Researcher: The target is DNA primase from Hyphomicrobiales: MKRRRINFERVASAALAAAPSIVSRWLPDGRREGVEWVARNPKRGDRRHGSLKINLSTGKWADFATGDGGRDLVALAAFLFDLKQPEAAEKVAGMLGVMAYDD

The starting nanobody, numbered sequentially along its chain, is: EVQLVESGGGLVQPGRSLTLSCAASGFTLGLSWMGWYRQAPGKQRELVAAILLRKIAYADSVKGRFTISRDNAKNSIYLQMNSLRPEDTALYYCARQDIFSLSLEYDVWGQGTQVTVSS

In silico complex, binder last:
């Protein structure tokens, strides 16, 4: 069986197009502040609101309390749900109804 | 195969406690909103408690009395029910809502475990 190649750019672009819906789904206790979604980091018992920020125009995100960050919503899924990048891409692709793999 | 199996229900007196368990198979709990729902005869199913990562939500009627928890090693969630009241009598279900779906529907349900609170 040949290894299938994941098109990470296609999945990340599709995720960015749906970014407000995705982040409100994954981080429902957050709120939109301008171009950012601002929430607590749910992987920590941190009660300080606003440490995790996601730019809804670029998909880049960071937790300014810990230094964790990523370039897109696929990386955010991997971080939030303890997935490897290929698994996160598959899950996000399925969520959005896009093909994760190239033909 | 994705399954949820509840256990721990029974008949108890008011003021007593029960612990419900929900064992998951065929998926990893950390990828889903997991919840406890209940349905009394003739009533609509209602949310009791839900958990995703470290986020927890409770119905107002159970706050301070019920505690949801998750044990990833056992791939299970639990509902500790204290200070039980007759109005807590219901069939209790465990349910999953896939976090990788834009639908808010729960897509896997257990068969339920009966809790009856009566003196």
């Amino acid at each position: 069986m040949k290894r299938r190649r994941i098109n990470f750019e296609r999945v990340a672009s599709a995720a960015l197009a749906a970014a407000p819906s995705i982040v409100s789904r994954w981080l429902p206790d957050g709120r939109r502040e301008g171009v950012e979604w601002v929430a607590r980091n749910p992987k920590r018992g941190d009660r300080r609101h606003g440490s995790l920020k996601i730019n809804l125009s670029t998909g880049k995100w960071a937790d300014f309390a810990t230094g964790d960050g990523g370039r897109d919503l696929v990386a955010l899924a991997a971080f939030l749900f303890d997935l490897k990048q290929p698994e996160a891409a598959e899950k996000v692709a399925g969520m959005l109804g896009v093909m994760a793999y190239d033909d | 195969e994705v399954q949820l199996v509840e256990s721990g229900g029974g008949l108890v007196q008011p003021g007593r406690s029960l612990t419900l368990s929900c064992a998951a198979s065929g998926f990893t709990l950390g990828l889903s909103w997991m919840g406890w729902y209940r349905q009394a005869p003739g009533k609509q199913r209602e949310l009791v408690a839900a958990i995703l990562l470290r986020k927890i939500a409770y119905a107002d009627s159970v706050k301070g009395r019920f505690t949801i928890s998750r044990d990833n090693a056992k791939n299970s969630i639990y509902l500790q029910m204290n200070s039980l009241r007759p109005e807590d009598t219901a069939l209790y279900y465990c349910a999953r809502q896939d976090i990788f779906s834009l639908s808010l529907e729960y897509d896997v349900w257990g068969q339920g475990t009966q809790v009856t609170v009566s003196s």

Modeller: All structures and binding outcomes here are computed predictions, not laboratory measurements.

Researcher: What do leucine in place of the binder's Phe100 and valine in place of Leu104 do to binding?

Modeller: Predicted binding becomes far weaker. In CDR3, Phe100 nestles among target Trp26, Ala77, Phe81, Leu83, Lys91 and Met95, while Leu104 meets target Arg25. Leucine may underfill that largely hydrophobic pocket, but the mutant cannot be placed reliably.

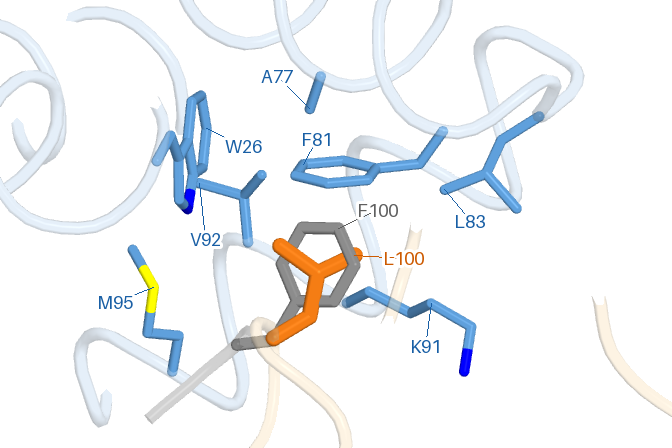
Leucine (orange, new) in place of Phe100 (gray, old), with target residues including Trp26 and Phe81 in blue. Each close-up shows one of several predicted models, with close polar atoms joined by dashes; only those that persist from model to model count as bonds in the text.

Researcher: Which way does affinity move with valine in place of Leu31 and isoleucine in place of Leu102?

Modeller: Downward, in the prediction. Leu31 in CDR1 touches target Phe81 and Leu83; Leu102 touches target Ser21 and Met95. Branching nearer the backbone may fit less well, though no dependable pose shows it.

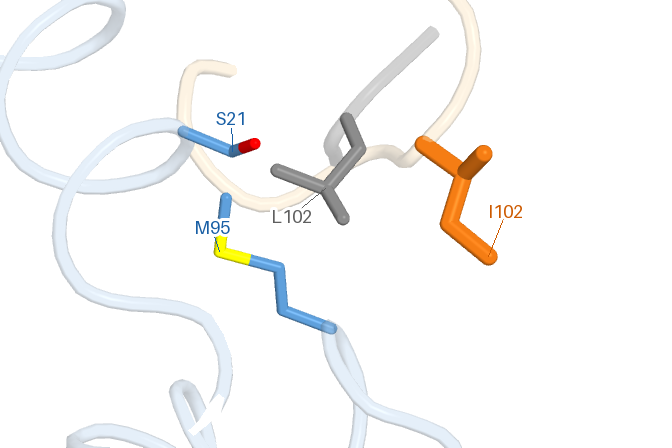
Isoleucine in place of Leu102, beside target Ser21 and Met95.

Researcher: Is glutamine in place of Phe100, with tryptophan in place of Ser101, neutral?

Modeller: No, it's predicted to be very detrimental. Ser101's backbone hydrogen-bonds to target Arg25. The new arrangement is uncertain: added bulk there could hurt, as could a polar amide in the hydrophobic pocket.

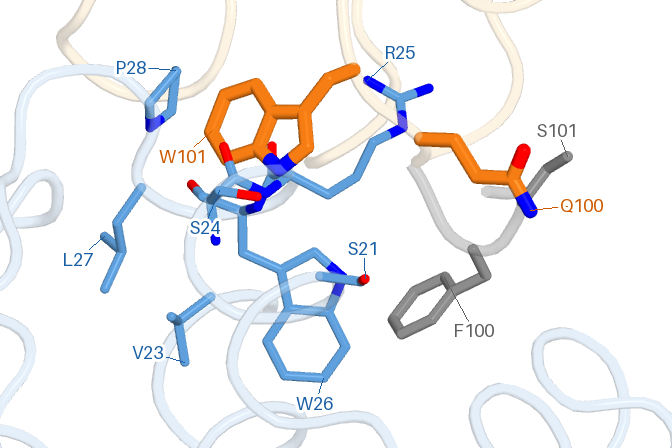
Glutamine in place of Phe100 and tryptophan in place of Ser101, overlaid on the earlier pose near target Arg25 and Trp26.

Researcher: Is the mutant with glycine in place of Gln97 and valine in place of Ile99 worse than the incumbent, still the starting design?

Modeller: Yes, it's predicted to be worse, with no clear pose. Gln97 hydrogen-bonds to target Arg25, and Ile99 lies against target Arg25, Trp26 and Phe81. Trimming both may cost contact and loosen CDR3.

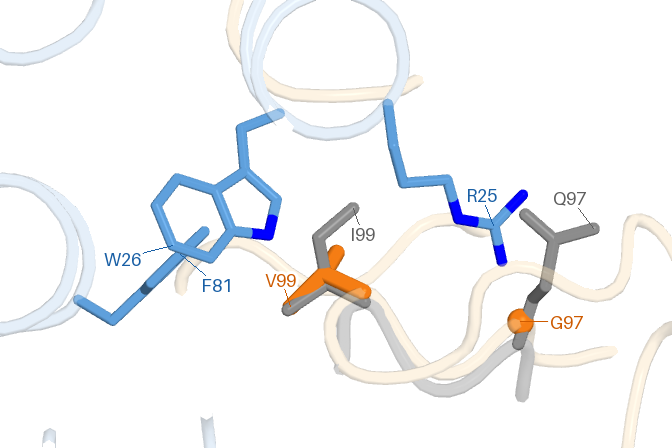
Glycine in place of Gln97 and valine in place of Ile99, near target Arg25, Trp26 and Phe81.

Researcher: What consequence does valine in place of Phe100 have alone?

Modeller: Modelled binding becomes far weaker. Its contacts are uncertain, but hydrophobicity alone seems insufficient: valine probably cannot span the pocket as the ring does.

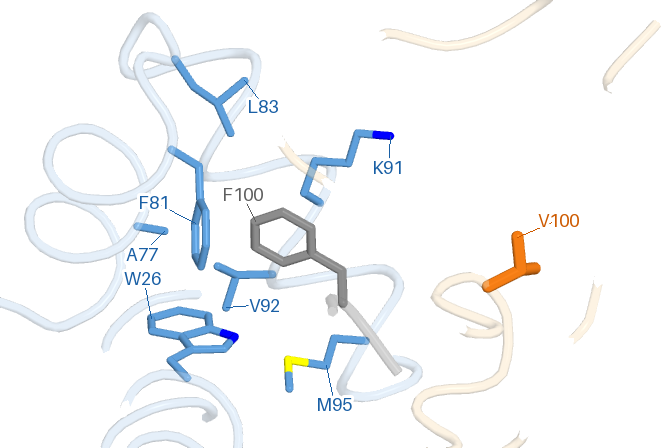
Valine in place of Phe100, overlaid on the earlier pose among target Trp26, Phe81 and Met95.

Researcher: Where does affinity go with threonine in place of Ile56?

Modeller: It's expected to stay put. Neither side chain at this CDR2 position makes lasting contact with the target, and Ile56 remains.

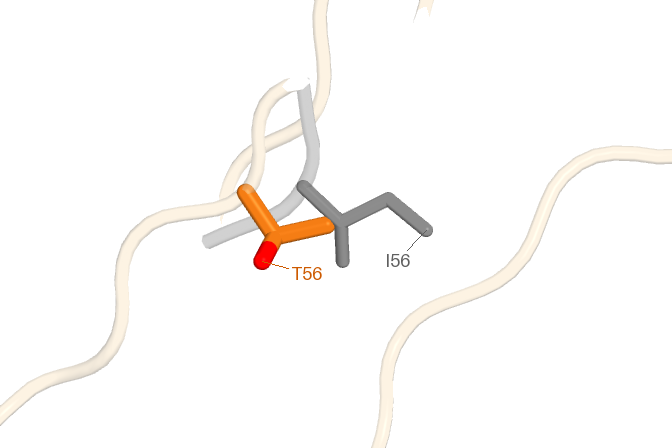
Threonine in place of Ile56, with no target residue nearby.

Researcher: Are phenylalanine in place of Leu53 and tryptophan in place of Gln97 neutral together?

Modeller: No, they're detrimental as modelled. Leu53 in CDR2 rests on target Pro42 and Phe81, and Gln97 bonds to target Arg25. Either larger ring might crowd the interface, but their placement is unresolved.

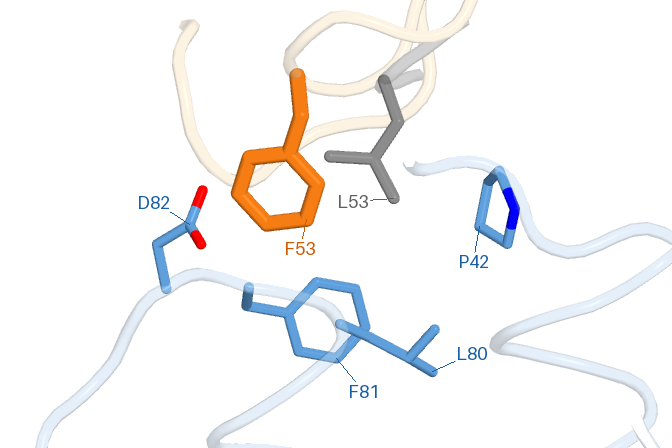
Phenylalanine in place of Leu53, near target Pro42 and Phe81.

Researcher: Is the mutant with leucine in place of Lys55 worse than the incumbent?

Modeller: No, they're predicted to be comparable. A salt bridge to target Asp29 gives way to packing against target Pro42, suggesting the charge pair is replaceable. The incumbent stays.

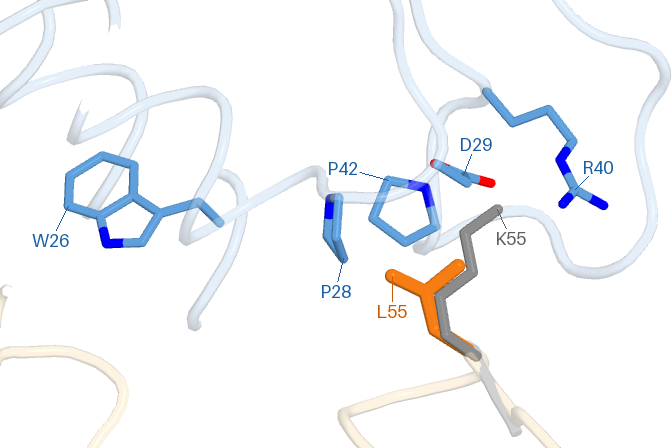
Leucine in place of Lys55, near target Asp29 and Pro42.

Researcher: What follows from lysine in place of Arg54 and tyrosine in place of Phe100?

Modeller: Far weaker predicted binding, without a trustworthy pose. Arg54 lies along target Pro42, Lys43 and Arg44, hydrogen-bonding to that loop's backbone. Lysine may not reproduce this, or tyrosine's hydroxyl may suit the pocket poorly.

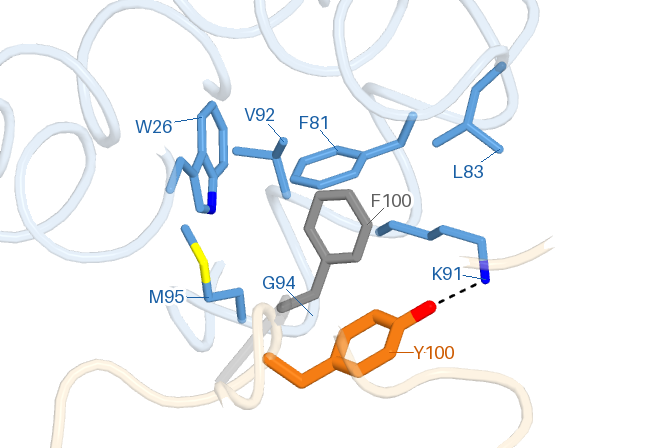
Tyrosine in place of Phe100, among target Trp26, Phe81 and Met95.

Researcher: Which direction does affinity take with arginine in place of Trp33 and tyrosine in place of Leu52?

Modeller: Upward, by prediction, making this the incumbent. Both old residues only graze the target. Tyr52 hydrogen-bonds to target Trp26's backbone and meets target Phe81, while Arg33 sits near the like-charged target Arg25. CDR3 loses some packing against target Trp26 and Ala77. Tyrosine's contacts look helpful, but neither substitution is isolated.

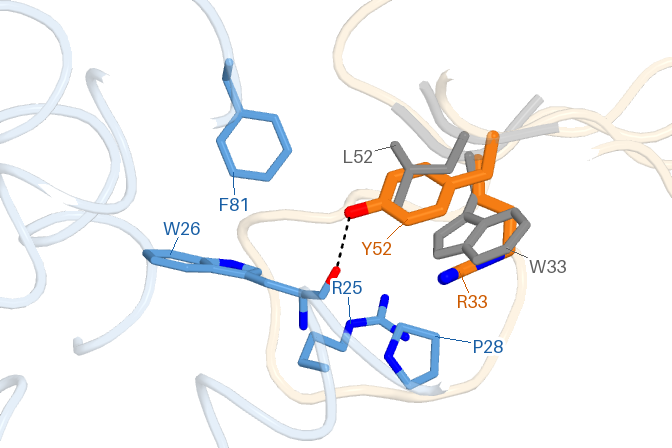
Arginine in place of Trp33 and tyrosine in place of Leu52, near target Arg25, Trp26 and Phe81.

Researcher: Is leucine in place of Tyr52, with tyrosine in place of Ser101, neutral?

Modeller: No, it's computed to be very detrimental. Leucine lacks the hydroxyl that bonds to target Trp26, and a ring at 101 may disturb the backbone's hold on target Arg25. With the geometry uncertain, either could contribute.

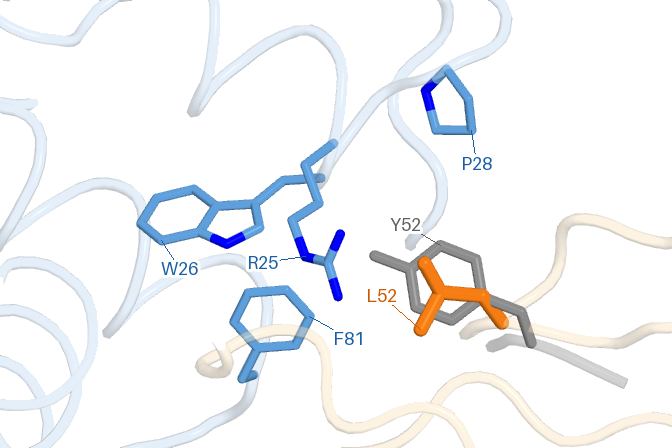
Leucine in place of Tyr52, near target Trp26 and Phe81.

Researcher: Is the mutant with glutamine in place of Lys55 and valine in place of Ile99 worse?

Modeller: No, it's predicted to be better, and both carry forward. Gln55 trades the salt bridge to target Asp29 for a hydrogen bond and touches target Pro42. Val99 leaves target Arg25 but keeps its backbone bond to target Trp26 and its contact with target Phe81. Binder Tyr52 also settles against that tryptophan, so the pair may allow a closer fit.

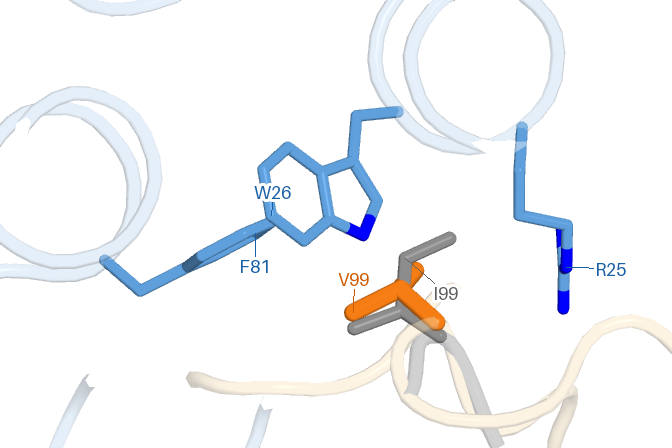
Valine in place of Ile99, near target Arg25, Trp26 and Phe81.

Researcher: What effect do phenylalanine in place of Tyr52 and glutamate in place of Gln97 have?

Modeller: Essentially none on predicted binding, so neither is kept. Glu97 turns a hydrogen bond with target Arg25 into a salt bridge. Phe52 loses the bond to target Trp26's backbone, but binder Arg33 takes it up, perhaps compensating.

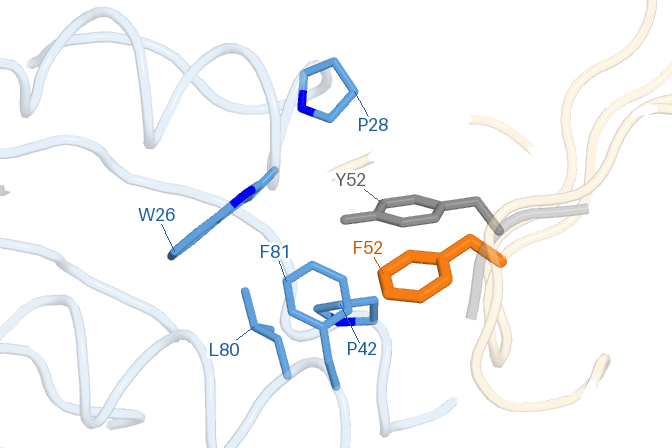
Phenylalanine in place of Tyr52, near target Trp26, Pro42 and Phe81.

Researcher: Which way does affinity move with valine in place of Phe100 in this incumbent?

Modeller: Sharply downward in the prediction, leaving no credible pose. The changes elsewhere apparently cannot make up for the ring's reach across the pocket.

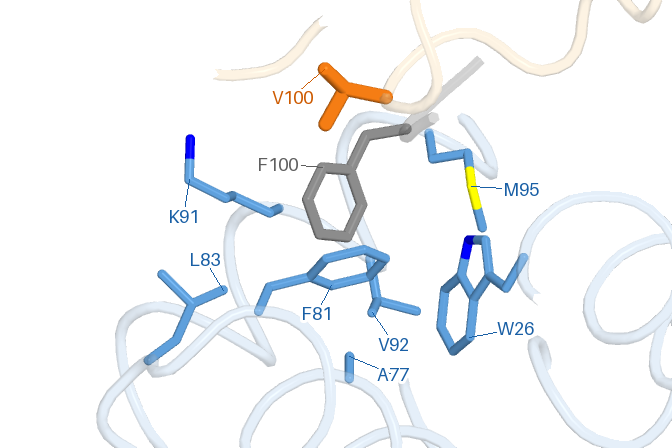
Valine in place of Phe100, among target Trp26, Phe81 and Met95.

Researcher: Are arginine in place of Gly30 and proline in place of Leu104 neutral?

Modeller: No, they're predicted to be beneficial, and both join the incumbent. Arg30 in CDR1 hydrogen-bonds to target Phe81's backbone, where glycine makes no stable contact. Position 104 only skims target Arg25 either way. The new bond, a proline-stiffened CDR3, or both may help.

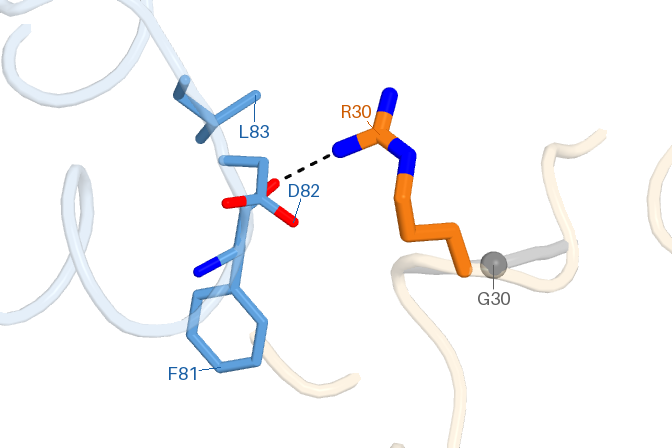
Arginine in place of Gly30, near target Phe81, Asp82 and Leu83.

Researcher: Is the mutant with phenylalanine in place of Leu53 and threonine in place of Gln97 worse?

Modeller: Yes, worse as modelled. Phe53 adds contact with target Leu80, and Thr97 hydrogen-bonds to target Arg25 where glutamine now just packs, while binder Arg54 loses target Lys43. These contacts don't readily explain the decline.

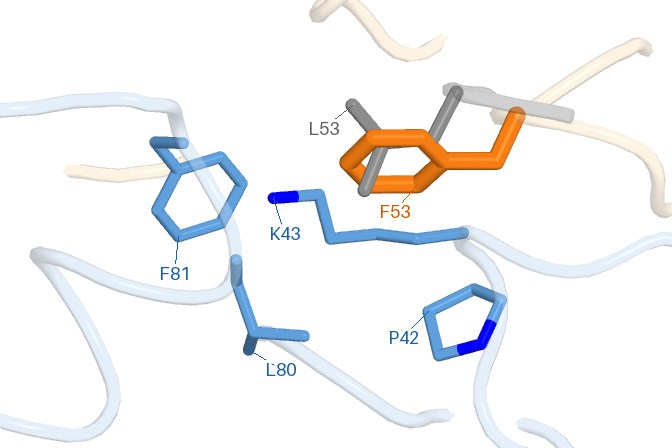
Phenylalanine in place of Leu53, near target Pro42, Leu80 and Phe81.

Researcher: What does leucine in place of Tyr52 do by itself?

Modeller: Predicted binding becomes stronger, and this becomes the incumbent. Leucine gives up tyrosine's hydrogen bond and its contacts with target Pro42 and Phe81, resting against target Trp26 and Pro28. Binder Gln55 now bonds to target Trp26's backbone and reaches target Leu27. This casts suspicion on Tyr101 in the earlier pairing, although that mutant lacks Gln55.

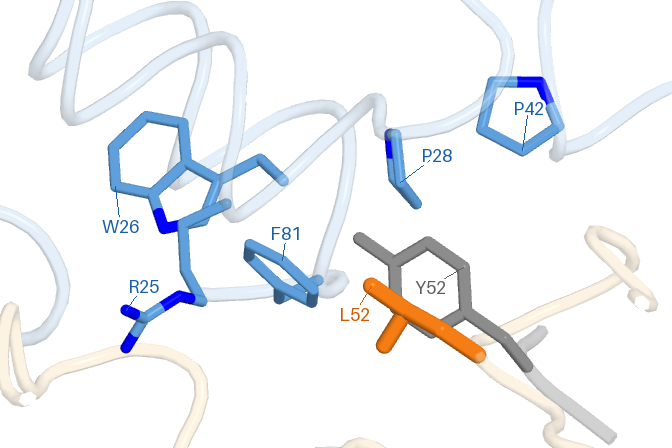
Leucine in place of Tyr52, beside target Trp26 and Pro28.

Researcher: Where does affinity move with tryptophan in place of Leu31 and aspartate in place of Phe100?

Modeller: Far downward, as computed, with no reliable placement. Burying a charge in the hydrophobic pocket is probably costly, and tryptophan may crowd the spot where Leu31 meets target Phe81 and Lys91.

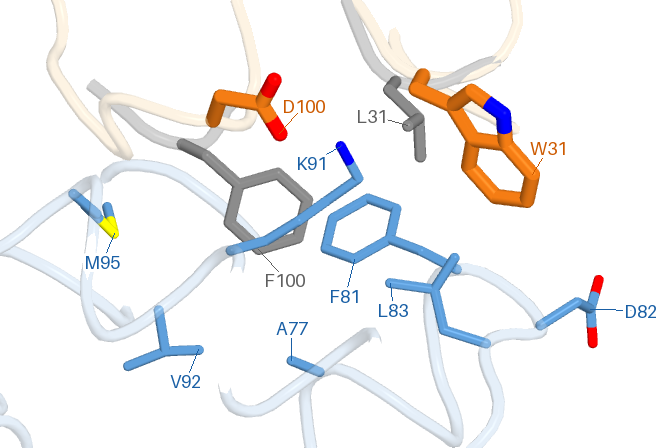
Tryptophan in place of Leu31 and aspartate in place of Phe100, overlaid on the earlier pose near target Phe81, Lys91 and Met95.

Researcher: Is serine in place of Gln55, with glycine in place of Gln97, neutral?

Modeller: No, it's predicted to be detrimental. Serine still touches target Pro42 but loses the hydrogen bonds to target Trp26 and Asp29, probably for lack of reach. Glycine hardly meets target Arg25, whose backbone partners shift from binder Leu102 and Ser103 to Asp98 and Glu105. Either loss could matter.

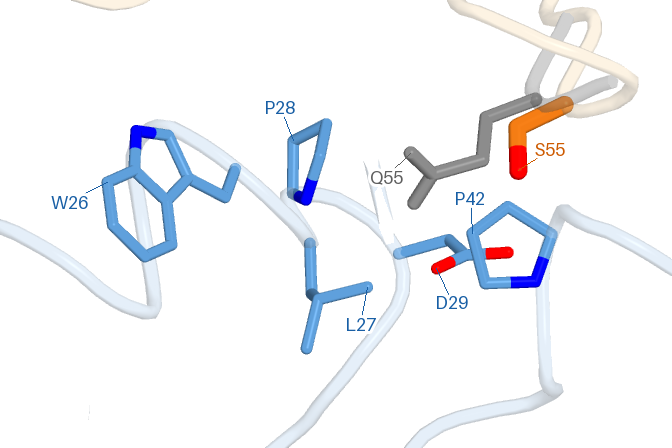
Serine in place of Gln55, near target Trp26, Asp29 and Pro42.

Researcher: Which design ranks best overall?

Modeller: The one carrying Arg30, Arg33, Gln55, Val99 and Pro104, predicted to bind far better than the start: EVQLVESGGGLVQPGRSLTLSCAASGFTLRLSRMGWYRQAPGKQRELVAAILLRQIAYADSVKGRFTISRDNAKNSIYLQMNSLRPEDTALYYCARQDVFSLSPEYDVWGQGTQVTVSS

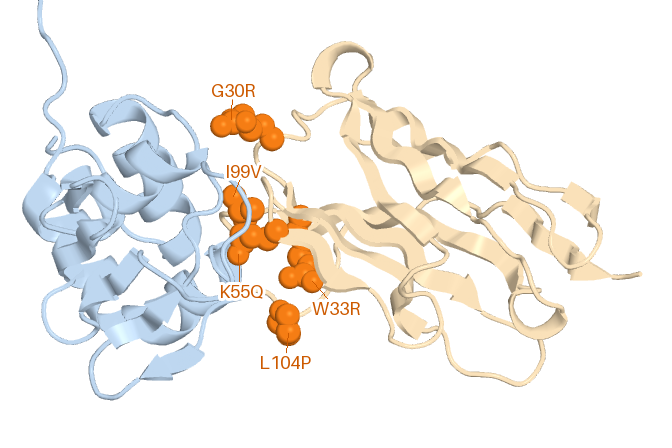
The final complex, with the target pale blue, the binder pale orange and side chains differing from the start as orange spheres.

Researcher: What does this target want from a binder?

Modeller: The predictions favor phenylalanine at binder position 100, filling the pocket between the target's helices, with leucines at 31, 52, 53 and 102 and valine at 99 covering nearby hydrophobic surface. They favor glutamine at 55, reaching target Trp26 and Asp29, arginine at 54 along the target's Pro42 loop, and Gln97 and the backbone of 101 to 103 holding target Arg25. Binder Arg30, Arg33 and Pro104 have support only from paired substitutions.

Above all, they argue against replacing Phe100. Less certainly, since these come in pairs, they disfavor large rings at 31, 53 or 101, glycine at 97 and a short side chain at 55.